# Shaping a minibinder against a Ramlibacter GAF domain protein

The target was a GAF domain-containing protein from Ramlibacter, and the sequence used may cover just one domain of it. The binding site lay mostly along a helical stretch near its C-terminus, bordered by a strand and several loops. The binder was a 75-residue helical miniprotein.

Target sequence: MEYGVTSVGRTSTFRDVLVRDGLYAALGFLNNRVDFRFTGVYRFDGAILRNVCLFDREAPGESGGQDAPVSQTYCGITGSGGDVLNVENGQVDPRFPWMQGSAVIAYCGVPVFEPRGDVIGTVCHFDLRPCRIPKAELPTIRTAAGLVWTYCLAADATIC

Starting binder: SYEEEKKEVMRLLSEYVKIMQKGFKKEGYKVSKEELREMYYDIAEAILDNLGIKEHREEIKKVAREYIEKVIEKQ

Predicted complex (target, then binder):
Amino acid sequence: MEYGVTSVGRTSTFRDVLVRDGLYAALGFLNNRVDFRFTGVYRFDGAILRNVCLFDREAPGESGGQDAPVSQTYCGITGSGGDVLNVENGQVDPRFPWMQGSAVIAYCGVPVFEPRGDVIGTVCHFDLRPCRIPKAELPTIRTAAGLVWTYCLAADATIC
Amino acid sequence: SYEEEKKEVMRLLSEYVKIMQKGFKKEGYKVSKEELREMYYDIAEAILDNLGIKEHREEIKKVAREYIEKVIEKQ
Repeated sequence: MEYGVTSVGRTSTFRDVLVRDGLYAALGFLNNRVDFRFTGVYRFDGAILRNVCLFDREAPGESGGQDAPVSQTYCGITGSGGDVLNVENGQVDPRFPWMQGSAVIAYCGVPVFEPRGDVIGTVCHFDLRPCRIPKAELPTIRTAAGLVWTYCLAADATIC
Repeated sequence: SYEEEKKEVMRLLSEYVKIMQKGFKKEGYKVSKEELREMYYDIAEAILDNLGIKEHREEIKKVAREYIEKVIEKQ
């Protein structure tokens, strides 16, 4: 991005969309950059993974996803691993055989860190069919996780 | 005060830069200096917004951006 251009000449960033239009629109912005059906924000609440927001490209305008037991989710694996989790096809991934019955087949998620290191949630793309994230989108989703913590999940967050 | 606000902004920013650098090191994609600048500048703006910094905002933003430029130069 070129600095010093007027706001009229600048394309929107994830932050611009998040601040201007809210989290749902910002998740749509992320989703449009990849081939995954879903993009979501989740937070950990003990043993329950809580949906904060879900964008489904096959059902635009319908926000809100499902909560789930952490132990049954790729987000739980992301949270305990503390780093990006990329699963292109969970039906054949040898790392997580207990996930082979999941409706979620493809998943790419990043942890949302609070300061001092605890993982309090995730930002993720996922699909019910195999799907690959472009490598260039990994830095993008990591940055989105930092902005989501700051604007949405921190105790004094101003947007969500 | 200016000094208290600056200290807190720079503490949070430095923590996020550490997290981001660690993550970028593991990526199979090379992140350009322009991409890093955009990402870190957006994080700094988010920190300023979240802390409600108004009176000293431009001064603290300049300090934050000078720090970011030094970080990018080393990467």

All structures and outcomes here were computed by a model, and none was measured in an experiment. Each step made one mutation in the reference, meaning the best design up to that point, and was judged against it.

## The binder's first helix and the loop after it

Step 1 changed the binder's glutamate 27 to phenylalanine, which was predicted to impair binding. From its place in the loop, Glu27 had rested against the target's Leu138 and formed a salt bridge with Arg142. An aromatic ring could suit a leucine neighbour, but it has no charge to offer an arginine. The variant could not be placed reliably on the target, so its new contacts were unknown.

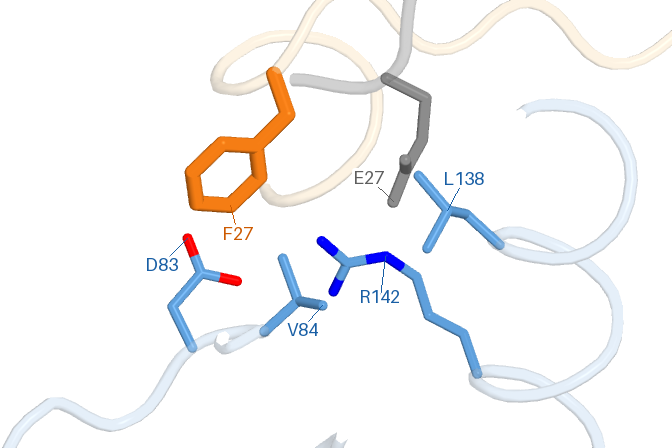
Glutamate 27 to phenylalanine, overlaid on the reference pose near target Leu138 and Arg142, with the old side chain gray, the new one orange and target residues blue. Here and below, any dashes link polar atoms that lie close in one sampled model; some don't hold up in repeat predictions, and the text doesn't count them.

Step 2 took the same glutamate 27 to tyrosine and gave a poorer predicted binder, again with an uncertain pose. Tyrosine's hydroxyl can form hydrogen bonds, but it is uncharged, so polarity alone apparently did not replace the pairing with Arg142.

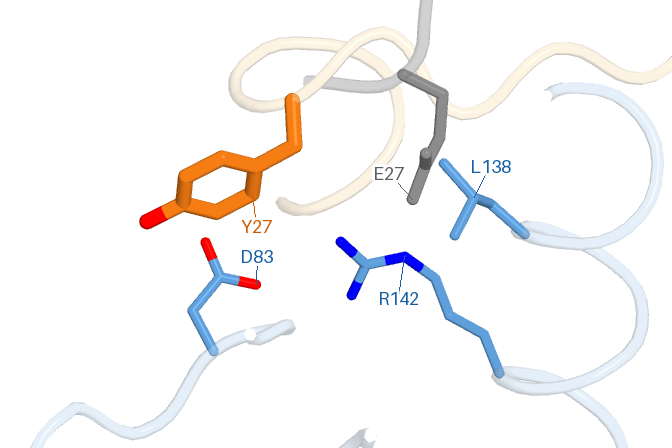
Glutamate 27 to tyrosine, overlaid on the reference pose beside target Asp83, Leu138 and Arg142.

In step 3, tyrosine 16 to alanine lowered predicted affinity. Tyr16, in the binder's first helix, had lain over the target's Gly146. Glycine leaves an open patch on a helix, and alanine may have been too short to cover it, though no dependable pose emerged to test that idea.

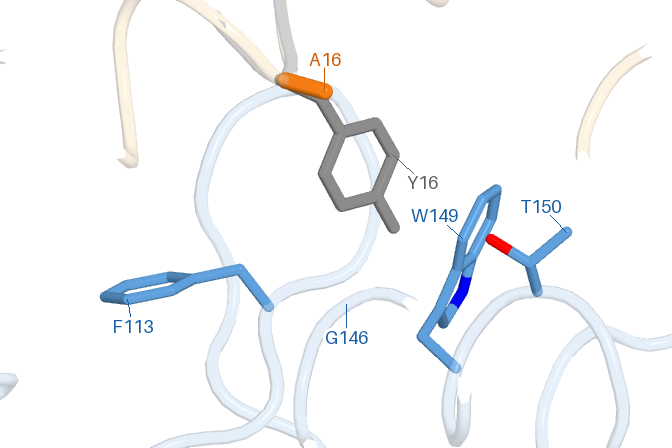
Tyrosine 16 to alanine, overlaid on the reference pose near target Phe113, Gly146 and Trp149.

Lysine 26 to proline, in step 4, was predicted to impair binding. Lys26 sat at the end of the first helix and made a salt bridge with the target's Asp83. Proline lacks both the positive charge and the backbone NH that a helix uses for hydrogen bonding. Either loss could explain the result, and the model could not settle on a complex.

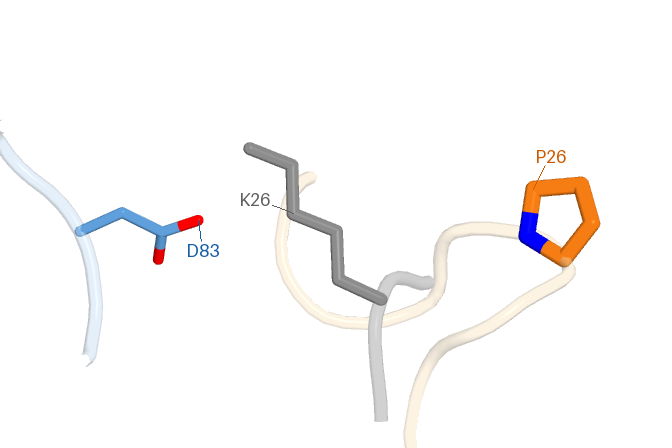
Lysine 26 to proline, overlaid on the reference pose next to target Asp83.

## The second helix and the contacts around the target's Pro139

Step 5 mutated aspartate 42 to leucine, and predicted affinity fell. Asp42, in the binder's second helix, had hydrogen bonded to the target's Thr13 and leaned against Arg15. Leucine is of similar size but cannot accept a hydrogen bond, a likely drawback beside two polar side chains. Its placement remained doubtful.

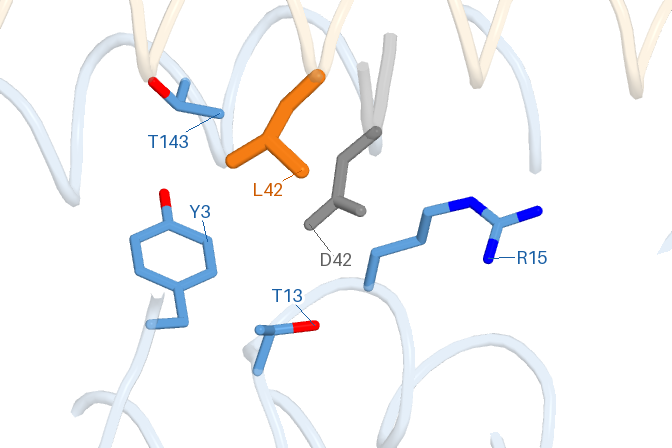
Aspartate 42 to leucine, with target Thr13, Arg15 and Thr143.

With tyrosine 29 to methionine, step 6 produced a poorer predicted binder. The loop residue Tyr29 had spread across the target's Lys135, Ala136 and Pro139. Flat aromatic rings stack well on proline, and a flexible methionine may have covered this surface less well. There was no trustworthy pose to show where it went.

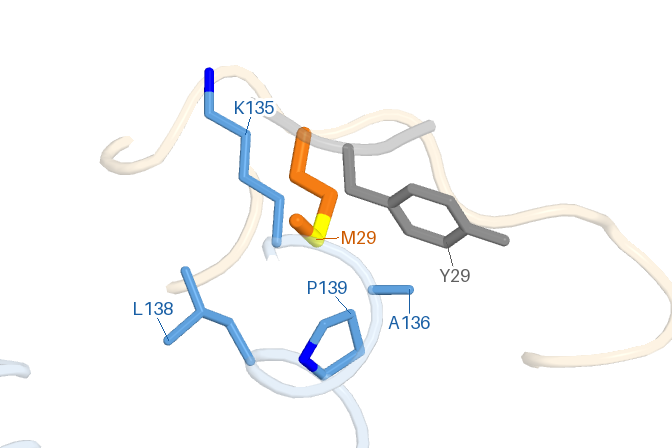
Tyrosine 29 to methionine, overlaid on the reference pose by target Lys135, Ala136 and Pro139.

Step 7, phenylalanine 24 to tyrosine, was predicted to impair binding. Phe24 had reached from the first helix onto the target's Pro139. The mutation added only a hydroxyl, yet the binding mode became uncertain. Perhaps that group had no room, or no hydrogen-bonding partner.

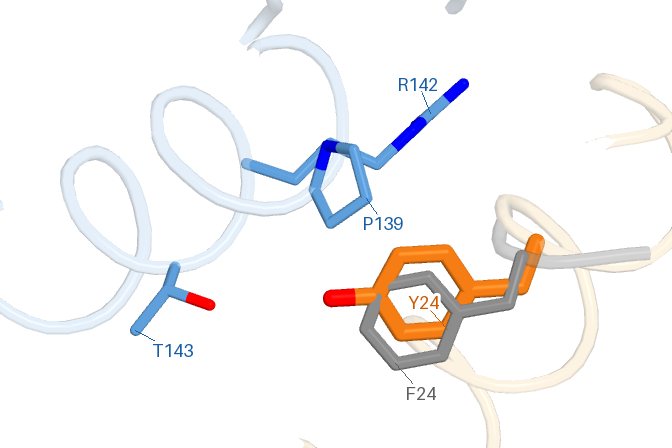
Phenylalanine 24 to tyrosine, with target Pro139, Arg142 and Thr143.

Predicted affinity was lower after step 8, aspartate 42 to lysine. The change removed the acceptor for the target's Thr13 and brought a positive charge to a position bordering Arg15. Repulsion was plausible, although no reliable complex showed it. What lysine shared with leucine was the loss of the carboxylate.

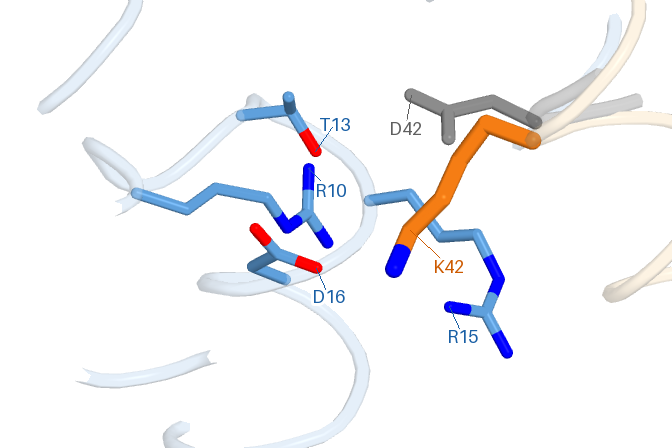
Aspartate 42 to lysine, overlaid on the reference pose near target Arg10, Thr13 and Arg15.

Step 9 changed phenylalanine 24 to tryptophan and yielded a poorer predicted binder with no well-defined pose. Like tyrosine, tryptophan is larger than phenylalanine and carries a polar group. Together, the two results suggested that the space against the target's Pro139 suited a compact, purely nonpolar ring.

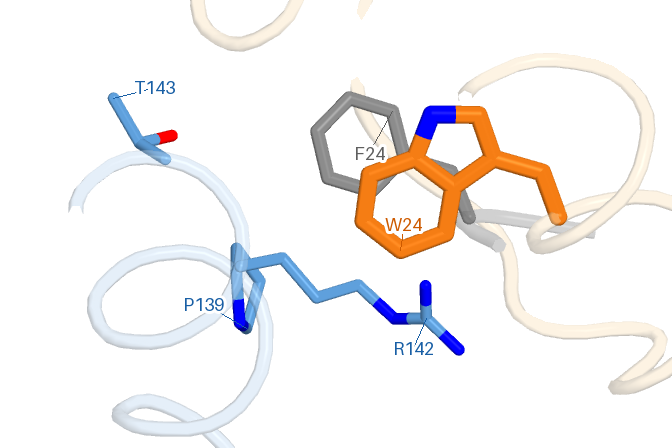
Phenylalanine 24 to tryptophan, with target Pro139, Arg142 and Thr143.

In step 10, methionine 20 to histidine was predicted to impair binding. Met20, in the first helix, had nestled against the target's Arg142 and Thr143. Methionine can bend to fit the carbon atoms of such side chains, whereas histidine's rigid, polar ring may have adapted less readily. The variant's position on the target was unresolved.

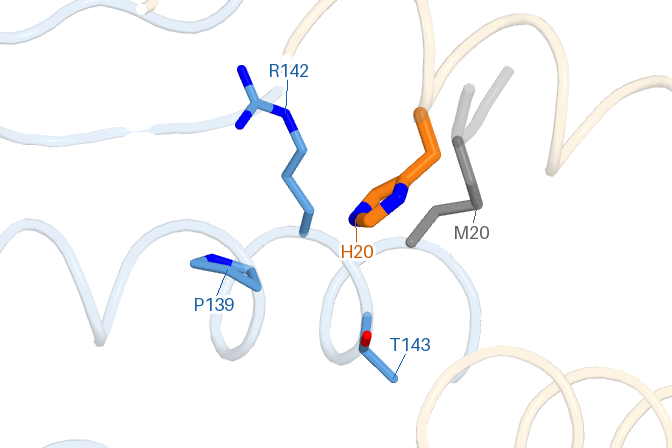
Methionine 20 to histidine, with target Pro139, Arg142 and Thr143.

Alanine 46 to glutamine lowered predicted affinity in step 11. Ala46 had tucked against the target's Thr150 and Tyr151 from the second helix. An alanine in direct contact implies a close approach, so the longer glutamine probably crowded it. No convincing bound structure came out.

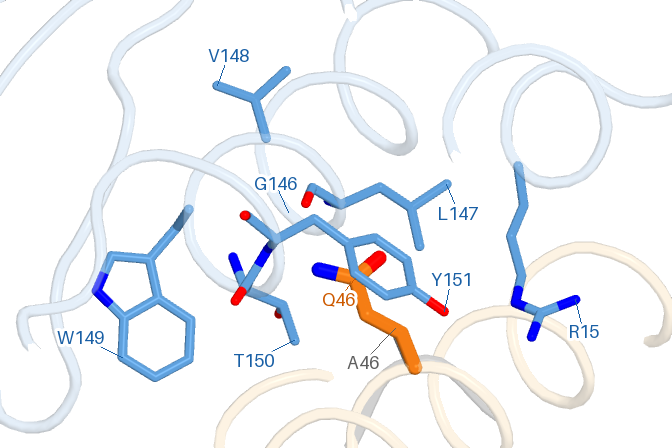
Alanine 46 to glutamine, overlaid on the reference pose among target Leu147, Thr150 and Tyr151.

Step 12, glutamate 27 to proline, gave a poorer predicted binder and left the pose in doubt. Proline could have distorted the loop, but like both aromatic replacements it also removed the charge facing the target's Arg142. That common loss was the simplest explanation for all three.

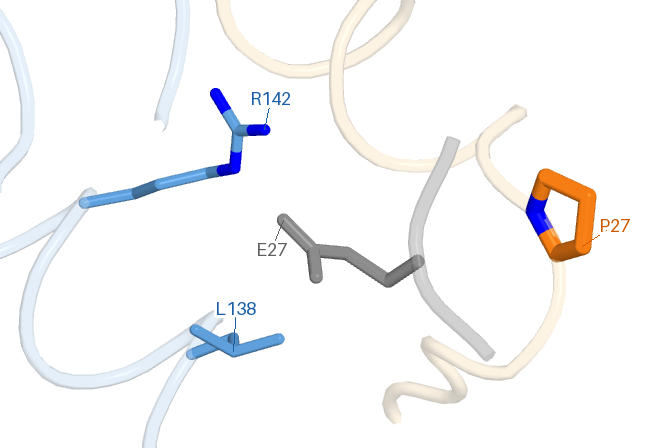
Glutamate 27 to proline, overlaid on the reference pose beside target Leu138 and Arg142.

## The middle of the first helix

Step 13 changed arginine 11 to isoleucine, and predicted affinity rose. Neither side chain kept a consistent contact with the target from this spot in the first helix. Elsewhere, the binder's Asn50 gained a hydrogen bond to the backbone of the target's Thr150. The effect may have been indirect, since the local contacts did not explain it. The Ile11 variant became the reference.

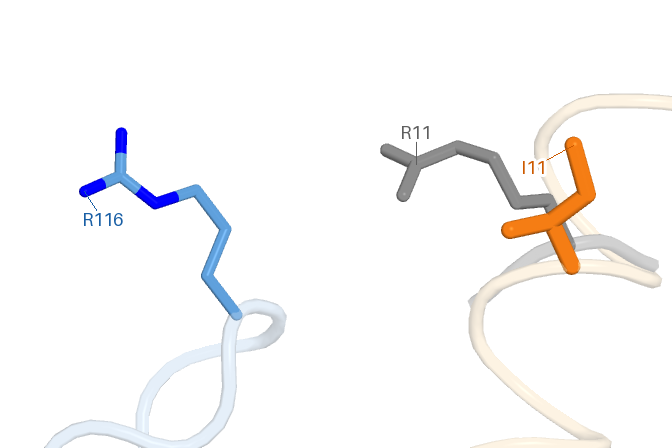
Arginine 11 to isoleucine, with target Arg116.

Tyrosine 16 to glutamine, in step 14, was predicted to improve binding greatly. In the new reference, Tyr16 had hydrogen bonded to the backbone of the target's Phe113 and pressed against Gly146 and Trp149. Gln16 only grazed those residues. Meanwhile, the binder's Glu15 came into contact with the target's Pro115, and Met20 lost its contact with Arg142.

These contacts did not account for so large a gain. Glutamine may have let the helix settle better while still filling space that alanine left empty, although alanine had been tried before Ile11 was present. Gln16 joined Ile11 in the reference.

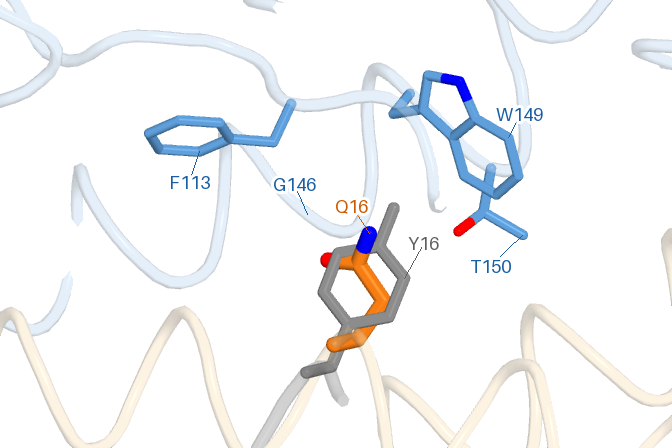
Tyrosine 16 to glutamine, with target Phe113, Gly146 and Trp149.

## The second helix between the target's Thr13 and Leu147

Step 15 mutated aspartate 42 to glycine and gave a far poorer predicted binder, which the model could not dock with confidence. Glycine has no side chain to meet the target's Thr13 or Arg15, and it tends to loosen helices. As with leucine and lysine, the missing carboxylate was a likely cause.

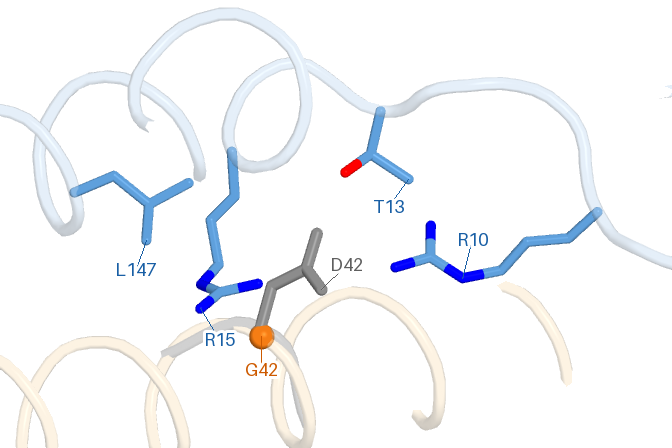
Aspartate 42 to glycine, overlaid on the reference pose near target Thr13, Arg15 and Leu147.

Predicted affinity dropped sharply in step 16, with isoleucine 43 to proline. Ile43 had provided hydrophobic contact with the target's Gly146 and Leu147. Proline probably both reduced that contact and kinked the second helix. With no credible pose, the two effects could not be separated.

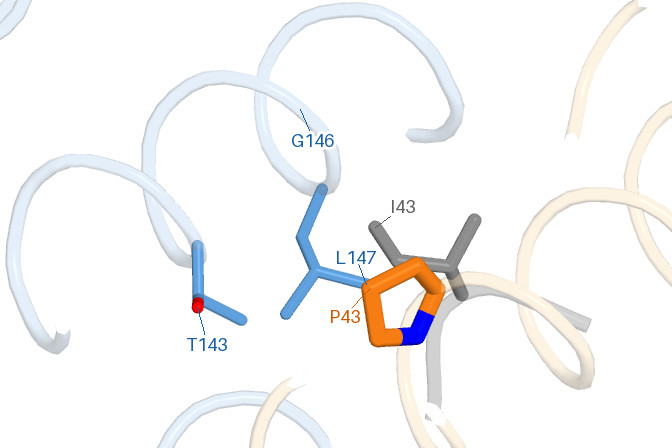
Isoleucine 43 to proline, with target Thr143, Gly146 and Leu147.

## Beside the target's Pro115 and Pro139

Step 17, glutamate 15 to phenylalanine, gave a far better predicted binder. From the first helix, Glu15 had touched only the target's Pro115. Phe15 lay against Phe113, Glu114 and Pro115, while the binder's Leu12 lost its contact with that proline. The ring probably suited this patch because it offered a broad nonpolar face to an aromatic residue and a proline. Removing a negative charge near Glu114 may also have helped. Phe15 was carried into the reference.

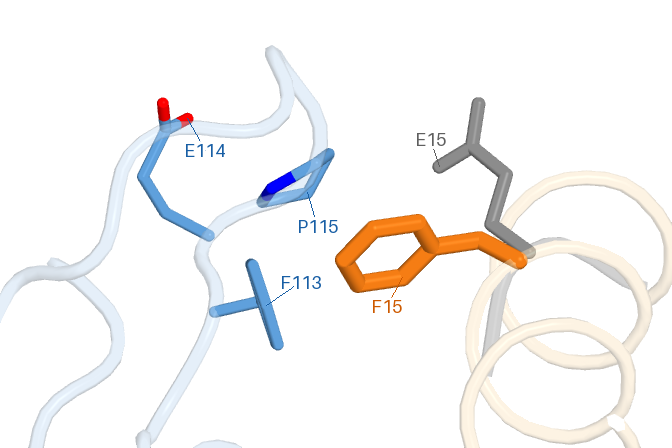
Glutamate 15 to phenylalanine, with target Phe113, Glu114 and Pro115.

In step 18, valine 31 to isoleucine left predicted affinity about the same. Both side chains rested on the target's Pro139 from the binder's loop, and the extra carbon found no new partner. The reference kept Val31.

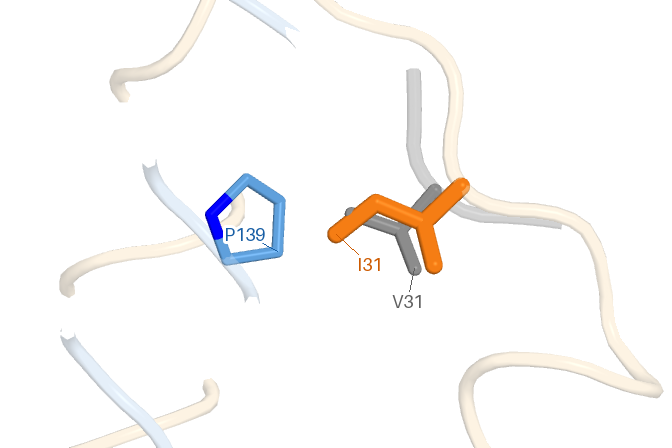
Valine 31 to isoleucine, with target Pro139.

## What this target asks of a binder

The best design was the one from step 17, carrying Ile11, Phe15 and Gln16. It was a far better predicted binder than the starting design, and its interface was modelled with confidence.

Final binder: SYEEEKKEVMILLSFQVKIMQKGFKKEGYKVSKEELREMYYDIAEAILDNLGIKEHREEIKKVAREYIEKVIEKQ

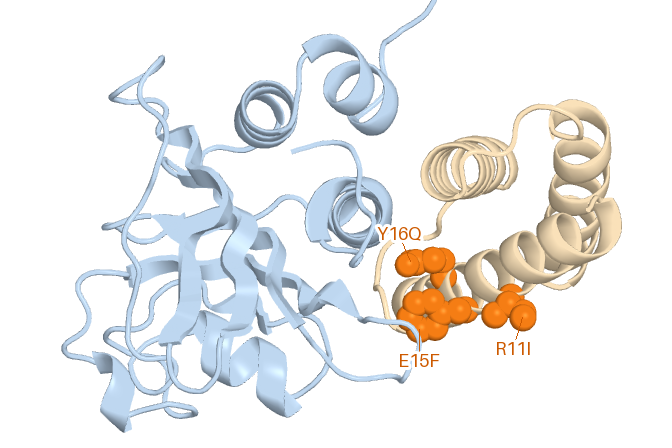
The whole final complex, with the target pale blue, the binder pale orange and the side chains that differ from the start as orange spheres.

The predictions favored nonpolar side chains fitted closely to the target's helical face. Around the target's Pro139, that meant phenylalanine at binder position 24, tyrosine at 29, and valine or isoleucine at 31. Further along, they favored methionine at 20 against Thr143, isoleucine at 43 against Gly146 and Leu147, and a small alanine at 46 against Thr150 and Tyr151.

The largest predicted gains came from phenylalanine at binder position 15, covering the target's Phe113 to Pro115, and glutamine at 16, which made only light contact. Isoleucine at 11 also helped, for reasons that remained unclear.

Around this core, the predictions favored complementary polar groups: the binder's Glu27 for the target's Arg142, Lys26 for Asp83, and Asp42 for Thr13 and Arg15. The binder's Asp49 also paired with Arg15 and Tyr151, and Asn50 with the backbone of Thr150, though neither was mutated.

The predictions argued against giving up the acids at binder positions 27 and 42, enlarging 24 or 46, cutting 16 down to alanine, using histidine at 20 or methionine at 29, and placing proline at 26, 27 or 43.